This site on the bacterial HicB family antitoxin, from a type II toxin-antitoxin system, poses a mixed chemical problem. A helix and the nearby loops present hydrophobic side chains among charged ones, so a binder has to cover greasy surface without leaving buried polar groups unpaired. All structures and outcomes here are a model's predictions, not laboratory measurements.

Target: MKDTLAYKGFTGSVHFSADDKVFHGKLMDINDLVTFDGETVDELINAFHDATDDYLALCKEVGKEPAKAPKGSFNVRISPQLHGQAIRAARIQKITLNKLVQTALAHEVKRLTDAPAKRKKEKKMGECHS

Starting nanobody: QVQLQESGGGLVQAGGSLRLSCAASGNVSSIILIGWYRQAPGKEREFVAGILNGDPNYADSVKGRFTISRDNAKNTVYLQMNSLKPEDTAVYYCAARLIGVKRHYWGQGTQVTVSS

In silico complex, binder last:
Amino acid sequence: MKDTLAYKGFTGSVHFSADDKVFHGKLMDINDLVTFDGETVDELINAFHDATDDYLALCKEVGKEPAKAPKGSFNVRISPQLHGQAIRAARIQKITLNKLVQTALAHEVKRLTDAPAKRKKEKKMGECHS
Amino acid sequence: QVQLQESGGGLVQAGGSLRLSCAASGNVSSIILIGWYRQAPGKEREFVAGILNGDPNYADSVKGRFTISRDNAKNTVYLQMNSLKPEDTAVYYCAARLIGVKRHYWGQGTQVTVSS
């Protein structure tokens, strides 16, 4: 897992420069360089929020849609059998189908991102770049 | 610290064309937004066209009539204004925004007057 910050749908990278004794980062997933820094964690986080807010304000000013942030909704296709099972399970638990899916997705994402990084015992295809 | 120098304003008849230029100097590598704003008498300054993160953007009132372009070798931004209307009459200002600076840098402005 990389060290990153999140704010209003944007991701900020985090690095520490031991020589300069400063934290620094940049907004990810945009074309141009938008950077921020701070000598403390709180200063870095505030600088990230400020840089993000400034970019959003510039986008609004010129009528540009900002870099796409996830909206929190998307389409999926699942089997009819799973769909029926999910409906029934949600009813038994007295929650909405949307809540069931959200909880299940959150659990699986956490499981996948919390697992230690481990190279699989696979064929040597890791540097085929030609 | 960027300096902006506009040129190309003037008087033109409705339906005519005019090309504005803005030469940027100083810390030009840090520019995130460069473009044009205008202010008509008695009105607030408004965005016309600009390049934000390399993407040209236009106010609705000028889309299809104005084109912004940039010559990186000369650090110059151009506004080609076609099909001009009397409503386009204003002082046109070049503006730039630098990374990490929470204010725009402004040129001195150039008058564009469109007569009927």

Numbering runs sequentially along each chain, without an antibody scheme. The parent is always the best design so far.

## Mutant 1: L52V and K102Y

L52V in CDR2 with K102Y in CDR3 gives a poorer predicted binder. In the parent, L52 rests against target L58, C59, V62 and K64, while K102 forms a salt bridge with target D50. Valine has less reach and tyrosine has no charge, so either could be responsible, but the mutant cannot be placed reliably on the target.

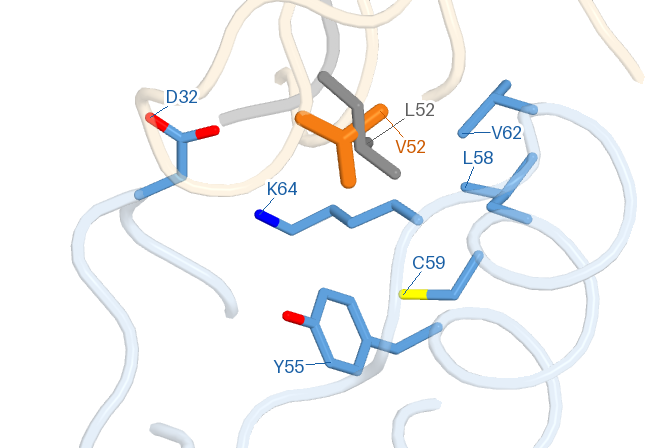
L52V near target L58, C59 and V62, with the old side chain gray, the new one orange and target residues blue. These views use one predicted model apiece and draw its polar contacts as dashes; the text follows the consensus of the predictions, so the two can differ.

## Mutant 2: I32L and L33V

With I32L and L33V in CDR1, predicted binding is greatly reduced. Binder I32 only grazes target V34, Y55 and L58, and binder L33 leans on target V62. These modest contacts do not explain why such conservative substitutions leave no dependable binding mode.

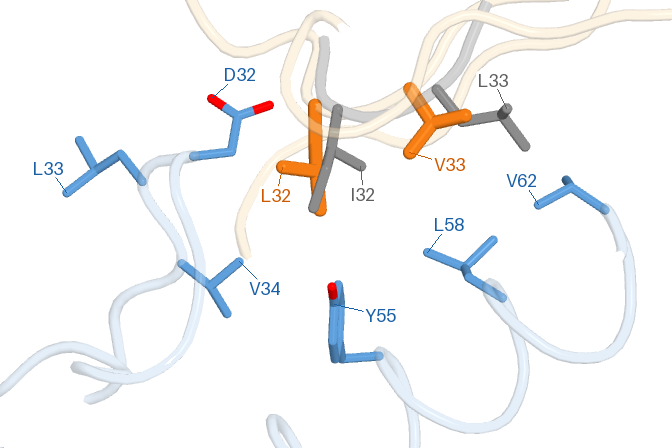
I32L and L33V beside target V34, Y55, L58 and V62.

## Mutant 3: L52Q and N57L

The CDR2 pair L52Q and N57L is predicted to be damaging. Both original residues touch target V62, and the mutant's placement is uncertain. A polar amide probably suits the hydrophobic patch under L52 poorly, although N57L may contribute.

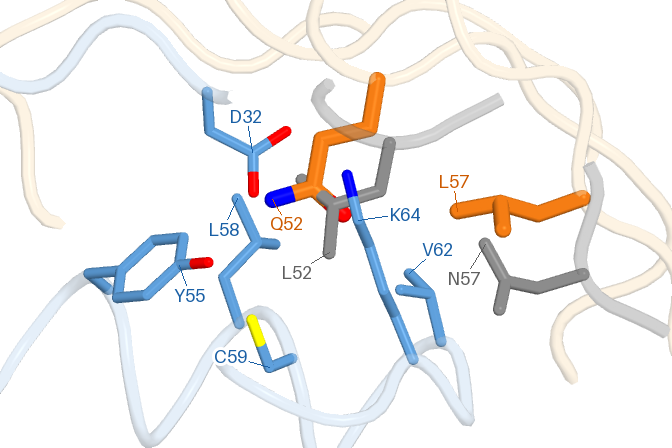
L52Q and N57L near target L58, C59, V62 and K64.

## Mutant 4: K102L and H104N

K102L and H104N in CDR3 reduce predicted binding. In the parent, K102 pairs with target D50 and H104 hydrogen-bonds to target E61. No convincing complex emerges, perhaps because leucine cannot pair with a carboxylate and asparagine reaches less far than histidine.

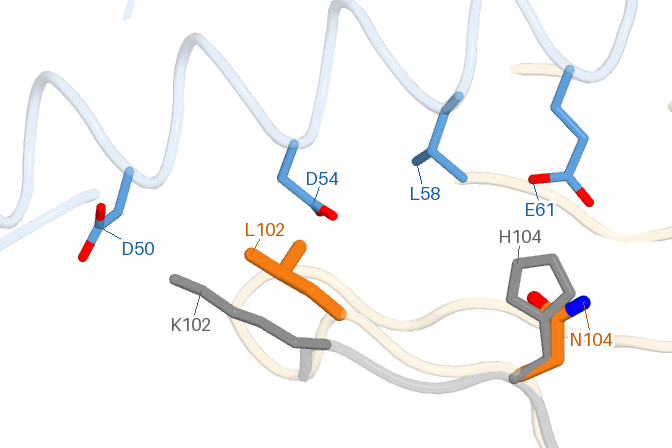
K102L and H104N overlaid on the parent's pose, with target D50, D54, L58 and E61.

## Mutant 5: L33Y and R97T

Combining L33Y in CDR1 with R97T in CDR3 yields a poorer predicted binder. Binder L33 touches target V62, while R97 forms a salt bridge with target D54 and lies against target L58. Tyrosine may crowd the helix and threonine gives up the charge, though there is no trustworthy pose to check.

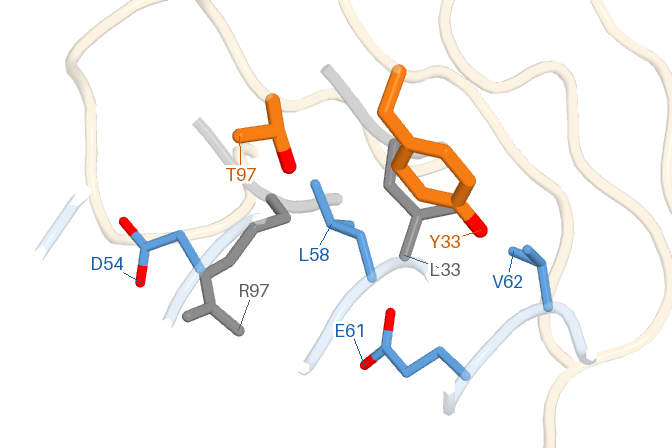
L33Y and R97T beside target D54, L58, E61 and V62.

## Mutant 6: N53T and D55Y

N53T and D55Y in CDR2 improve predicted binding, and this mutant becomes the parent. Where N53 touched target D32, T53 nestles against target I30 and Y55 and makes a backbone hydrogen bond to target N31. The binder's new Y55 still touches target K64, without the salt bridge. That lysine also gains contact with binder N57 and loses a backbone hydrogen bond with binder L52. Threonine's fit against the loop plausibly outweighs the losses, but neither substitution is tested alone.

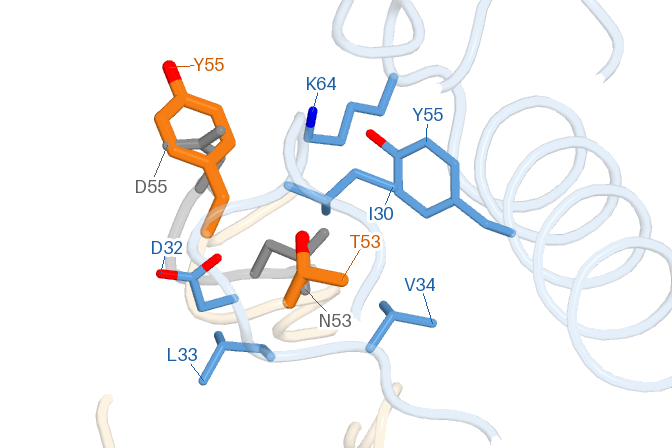
N53T and D55Y with target I30, D32, Y55 and K64.

## Mutant 7: N57Y and I99T

Predicted binding is reduced by N57Y in CDR2 with I99T in CDR3. Y57 touches target V62 and K64 just as asparagine did, and T99, like isoleucine, only brushes target T35. The cost may lie elsewhere: binder T53 trades target I30 and N31 for D32, and binder Y55 leaves target K64.

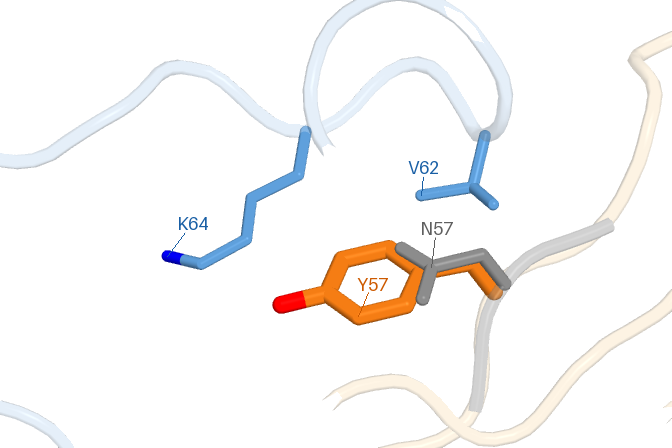
N57Y next to target V62 and K64.

## Mutant 8: Y55E and I99N

Y55E with I99N makes a better predicted binder, and both carry forward. E55 restores the salt bridge to target K64. Whereas I99 only skimmed the surface, N99 sits against target V34 and T35 and hydrogen-bonds to both the backbone and side chain of T35. An amide can donate and accept hydrogen bonds, which likely suits this strand.

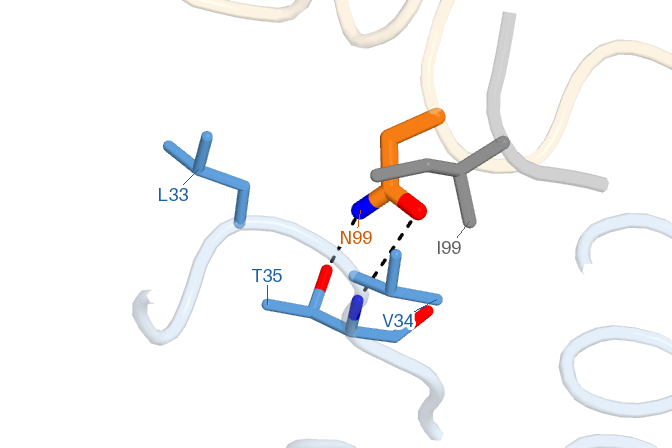
I99N beside target L33, V34 and T35.

## Mutant 9: Y58I and R97H

Y58I in CDR2 with R97H in CDR3 is predicted to be advantageous, giving a new parent. Binder Y58 had marginal contact with target V62, and I58 has no consistent partner. H97 replaces the salt bridge to target D54 with a hydrogen bond and packing, while still touching target L58. Binder I32 gains contact with target V34, and binder L52 loses target V62. The compact ring may fit the helix better, though an indirect effect of I58 is possible.

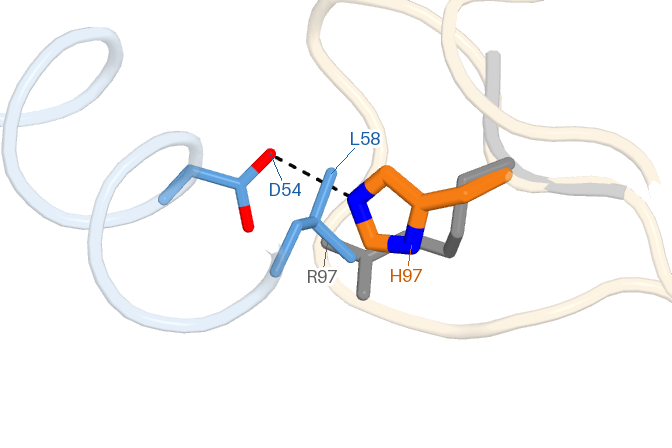
R97H beside target D54 and L58.

## Mutant 10: I32P and H104L

I32P plus H104L produces a much poorer predicted binder. The parent's I32 now covers target L33, V34 and L58, and H104 bonds to target E61. Proline may distort CDR1 and leucine cannot make that hydrogen bond, so either could explain why no reliable pose remains.

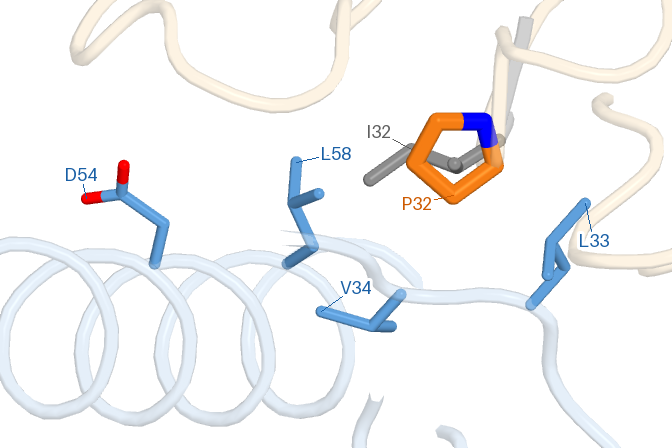
I32P near target L33, V34, D54 and L58.

## Mutant 11: E55G and H97N

With E55G and H97N, predicted binding is reduced. Glycine forfeits the salt bridge to target K64, and N97 keeps target L58 but loses D54. The binder shifts, with L52 leaving target Y55 and C59 for D32, which suggests that the replaced residues help hold it in register.

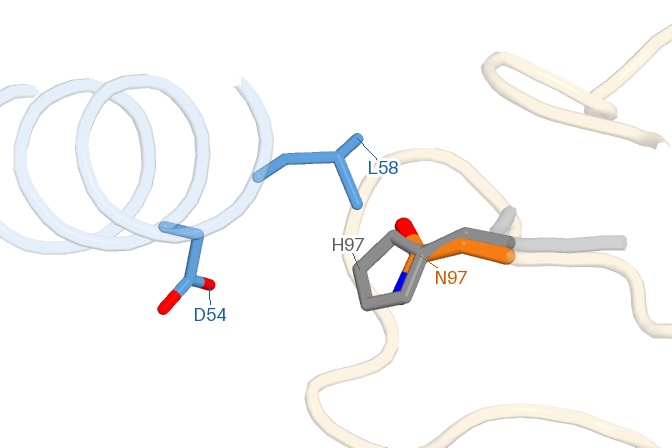
H97N next to target D54 and L58.

## Mutant 12: T53S and E55D

T53S and E55D together are predicted to be damaging. S53 touches target D32 in place of I30, L33 and Y55, and the backbone bond to target N31 disappears. D55 keeps the salt bridge to target K64, and binder L52 even gains contacts. Threonine's missing methyl group is therefore the likelier cause.

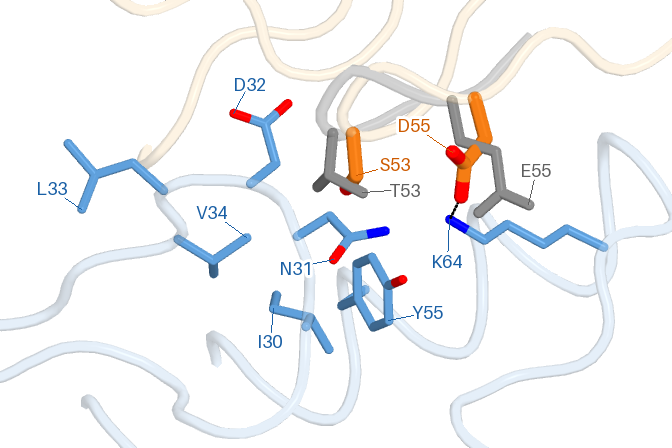
T53S and E55D with target I30, N31, D32, Y55 and K64.

## Mutant 13: T53N and N99I

The reversions T53N and N99I sharply reduce predicted binding. N53 lies against target N31 and D32 without threonine's hydrophobic contacts or backbone bond, and I99 loses the hydrogen bonds to target T35. This supports a role for at least one of these positions in the earlier gains.

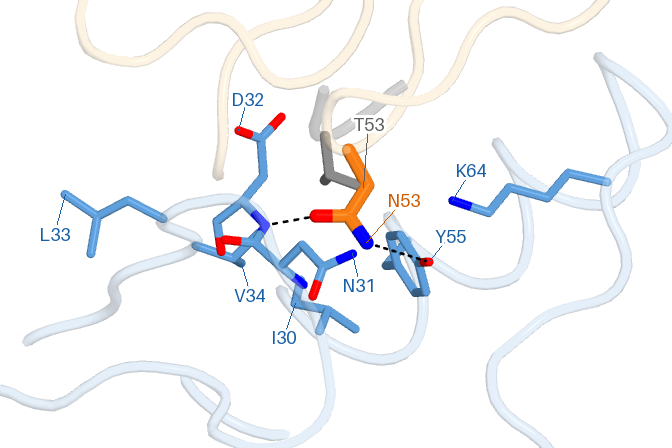
T53N near target I30, N31, D32 and Y55.

## Mutant 14: L52E and E55L

L52E with E55L is a far poorer predicted binder. The parent's L52 covers target Y55, L58 and C59, while E55 pairs with target K64. The swap would aim a charge at hydrophobic surface and a hydrocarbon at the lysine, which may be why the binding mode is unresolved.

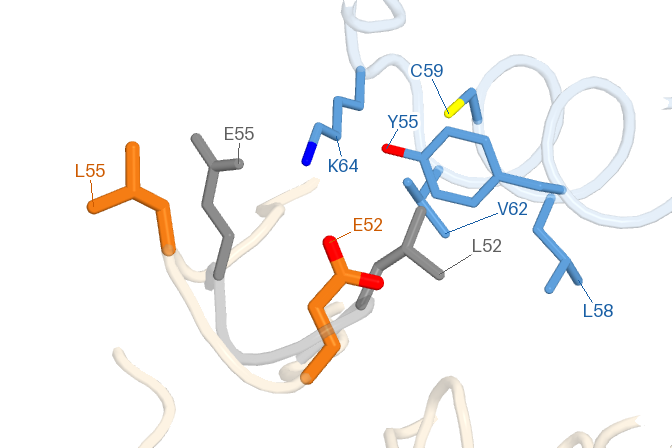
L52E and E55L overlaid on the parent's pose, with target Y55, L58, C59 and K64.

## Mutant 15: L33R and L52A

L33R and L52A are predicted to be severely damaging as a pair. Between them, the parent's leucines cover target Y55, L58, C59 and V62. The mutant has no credible placement, probably because arginine brings charge to this patch while alanine leaves it underfilled.

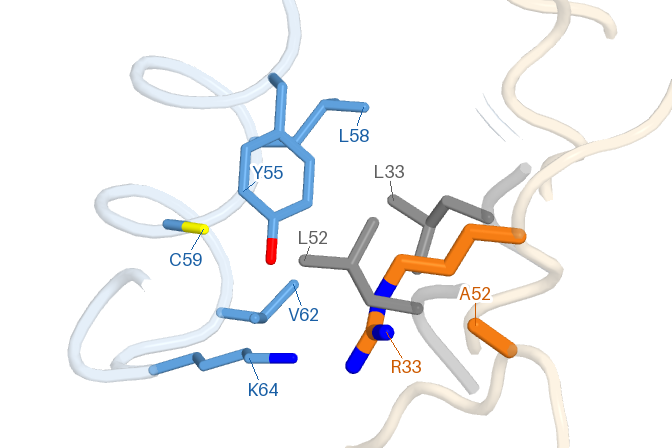
L33R and L52A overlaid on the parent's pose, with target Y55, L58, C59 and V62.

## Mutant 16: I32S and N99R

After I32S and N99R, predicted binding is greatly reduced. S32 retains only a glancing contact with target L58, and R99 skims target L33 and T35 without asparagine's hydrogen bonds. Binder L52 also loses target Y55, and binder T53 its bond to target N31. Serine seems too small and polar here, and arginine too long.

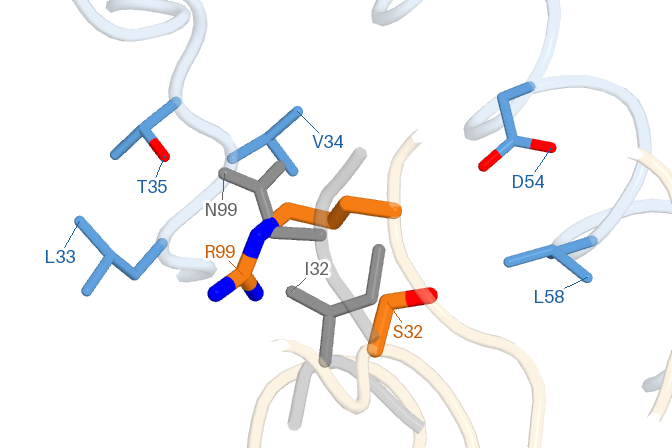
I32S and N99R near target L33, V34, T35 and L58.

## What the predictions favor

The best design is mutant 9, a far better predicted binder than the start, with a confidently modelled interface. Relative to the start, it carries N53T, D55E, Y58I, R97H and I99N.

Final nanobody: QVQLQESGGGLVQAGGSLRLSCAASGNVSSIILIGWYRQAPGKEREFVAGILTGEPNIADSVKGRFTISRDNAKNTVYLQMNSLKPEDTAVYYCAAHLNGVKRHYWGQGTQVTVSS

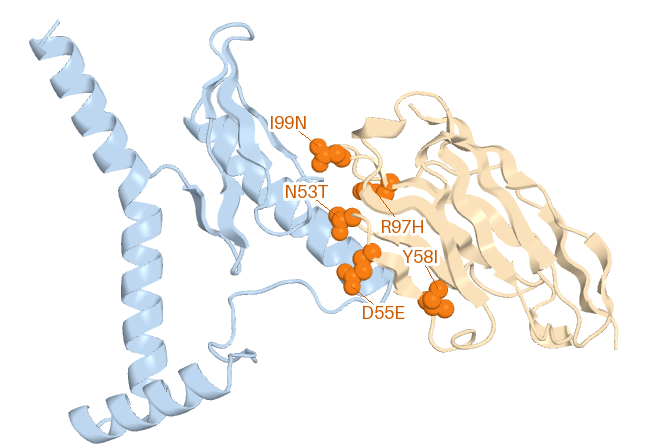
The final complex, with the target pale blue, the binder pale orange and side chains that differ from the start as orange spheres.

Because substitutions come in pairs, preferences at single positions are inferences. The predictions favor a hydrophobic center, with binder I32, L33 and L52 around target L58, and framework F47 joining binder N57 against target V62. Beside it they favor compact polar residues: T53 against the target loop at I30 and N31, N99 bonding to target T35, and H97 on target D54.

At the rim, the favored design pairs E55 with target K64, places K102 against target D50, and offers target E61 hydrogen bonds from H104 and framework Y37. The changes to avoid are shrinking or charging the central aliphatic residues, replacing T53 or N99, and stripping the helix's acidic residues of their polar partners. Even conservative substitutions in CDR1 can carry a large predicted cost.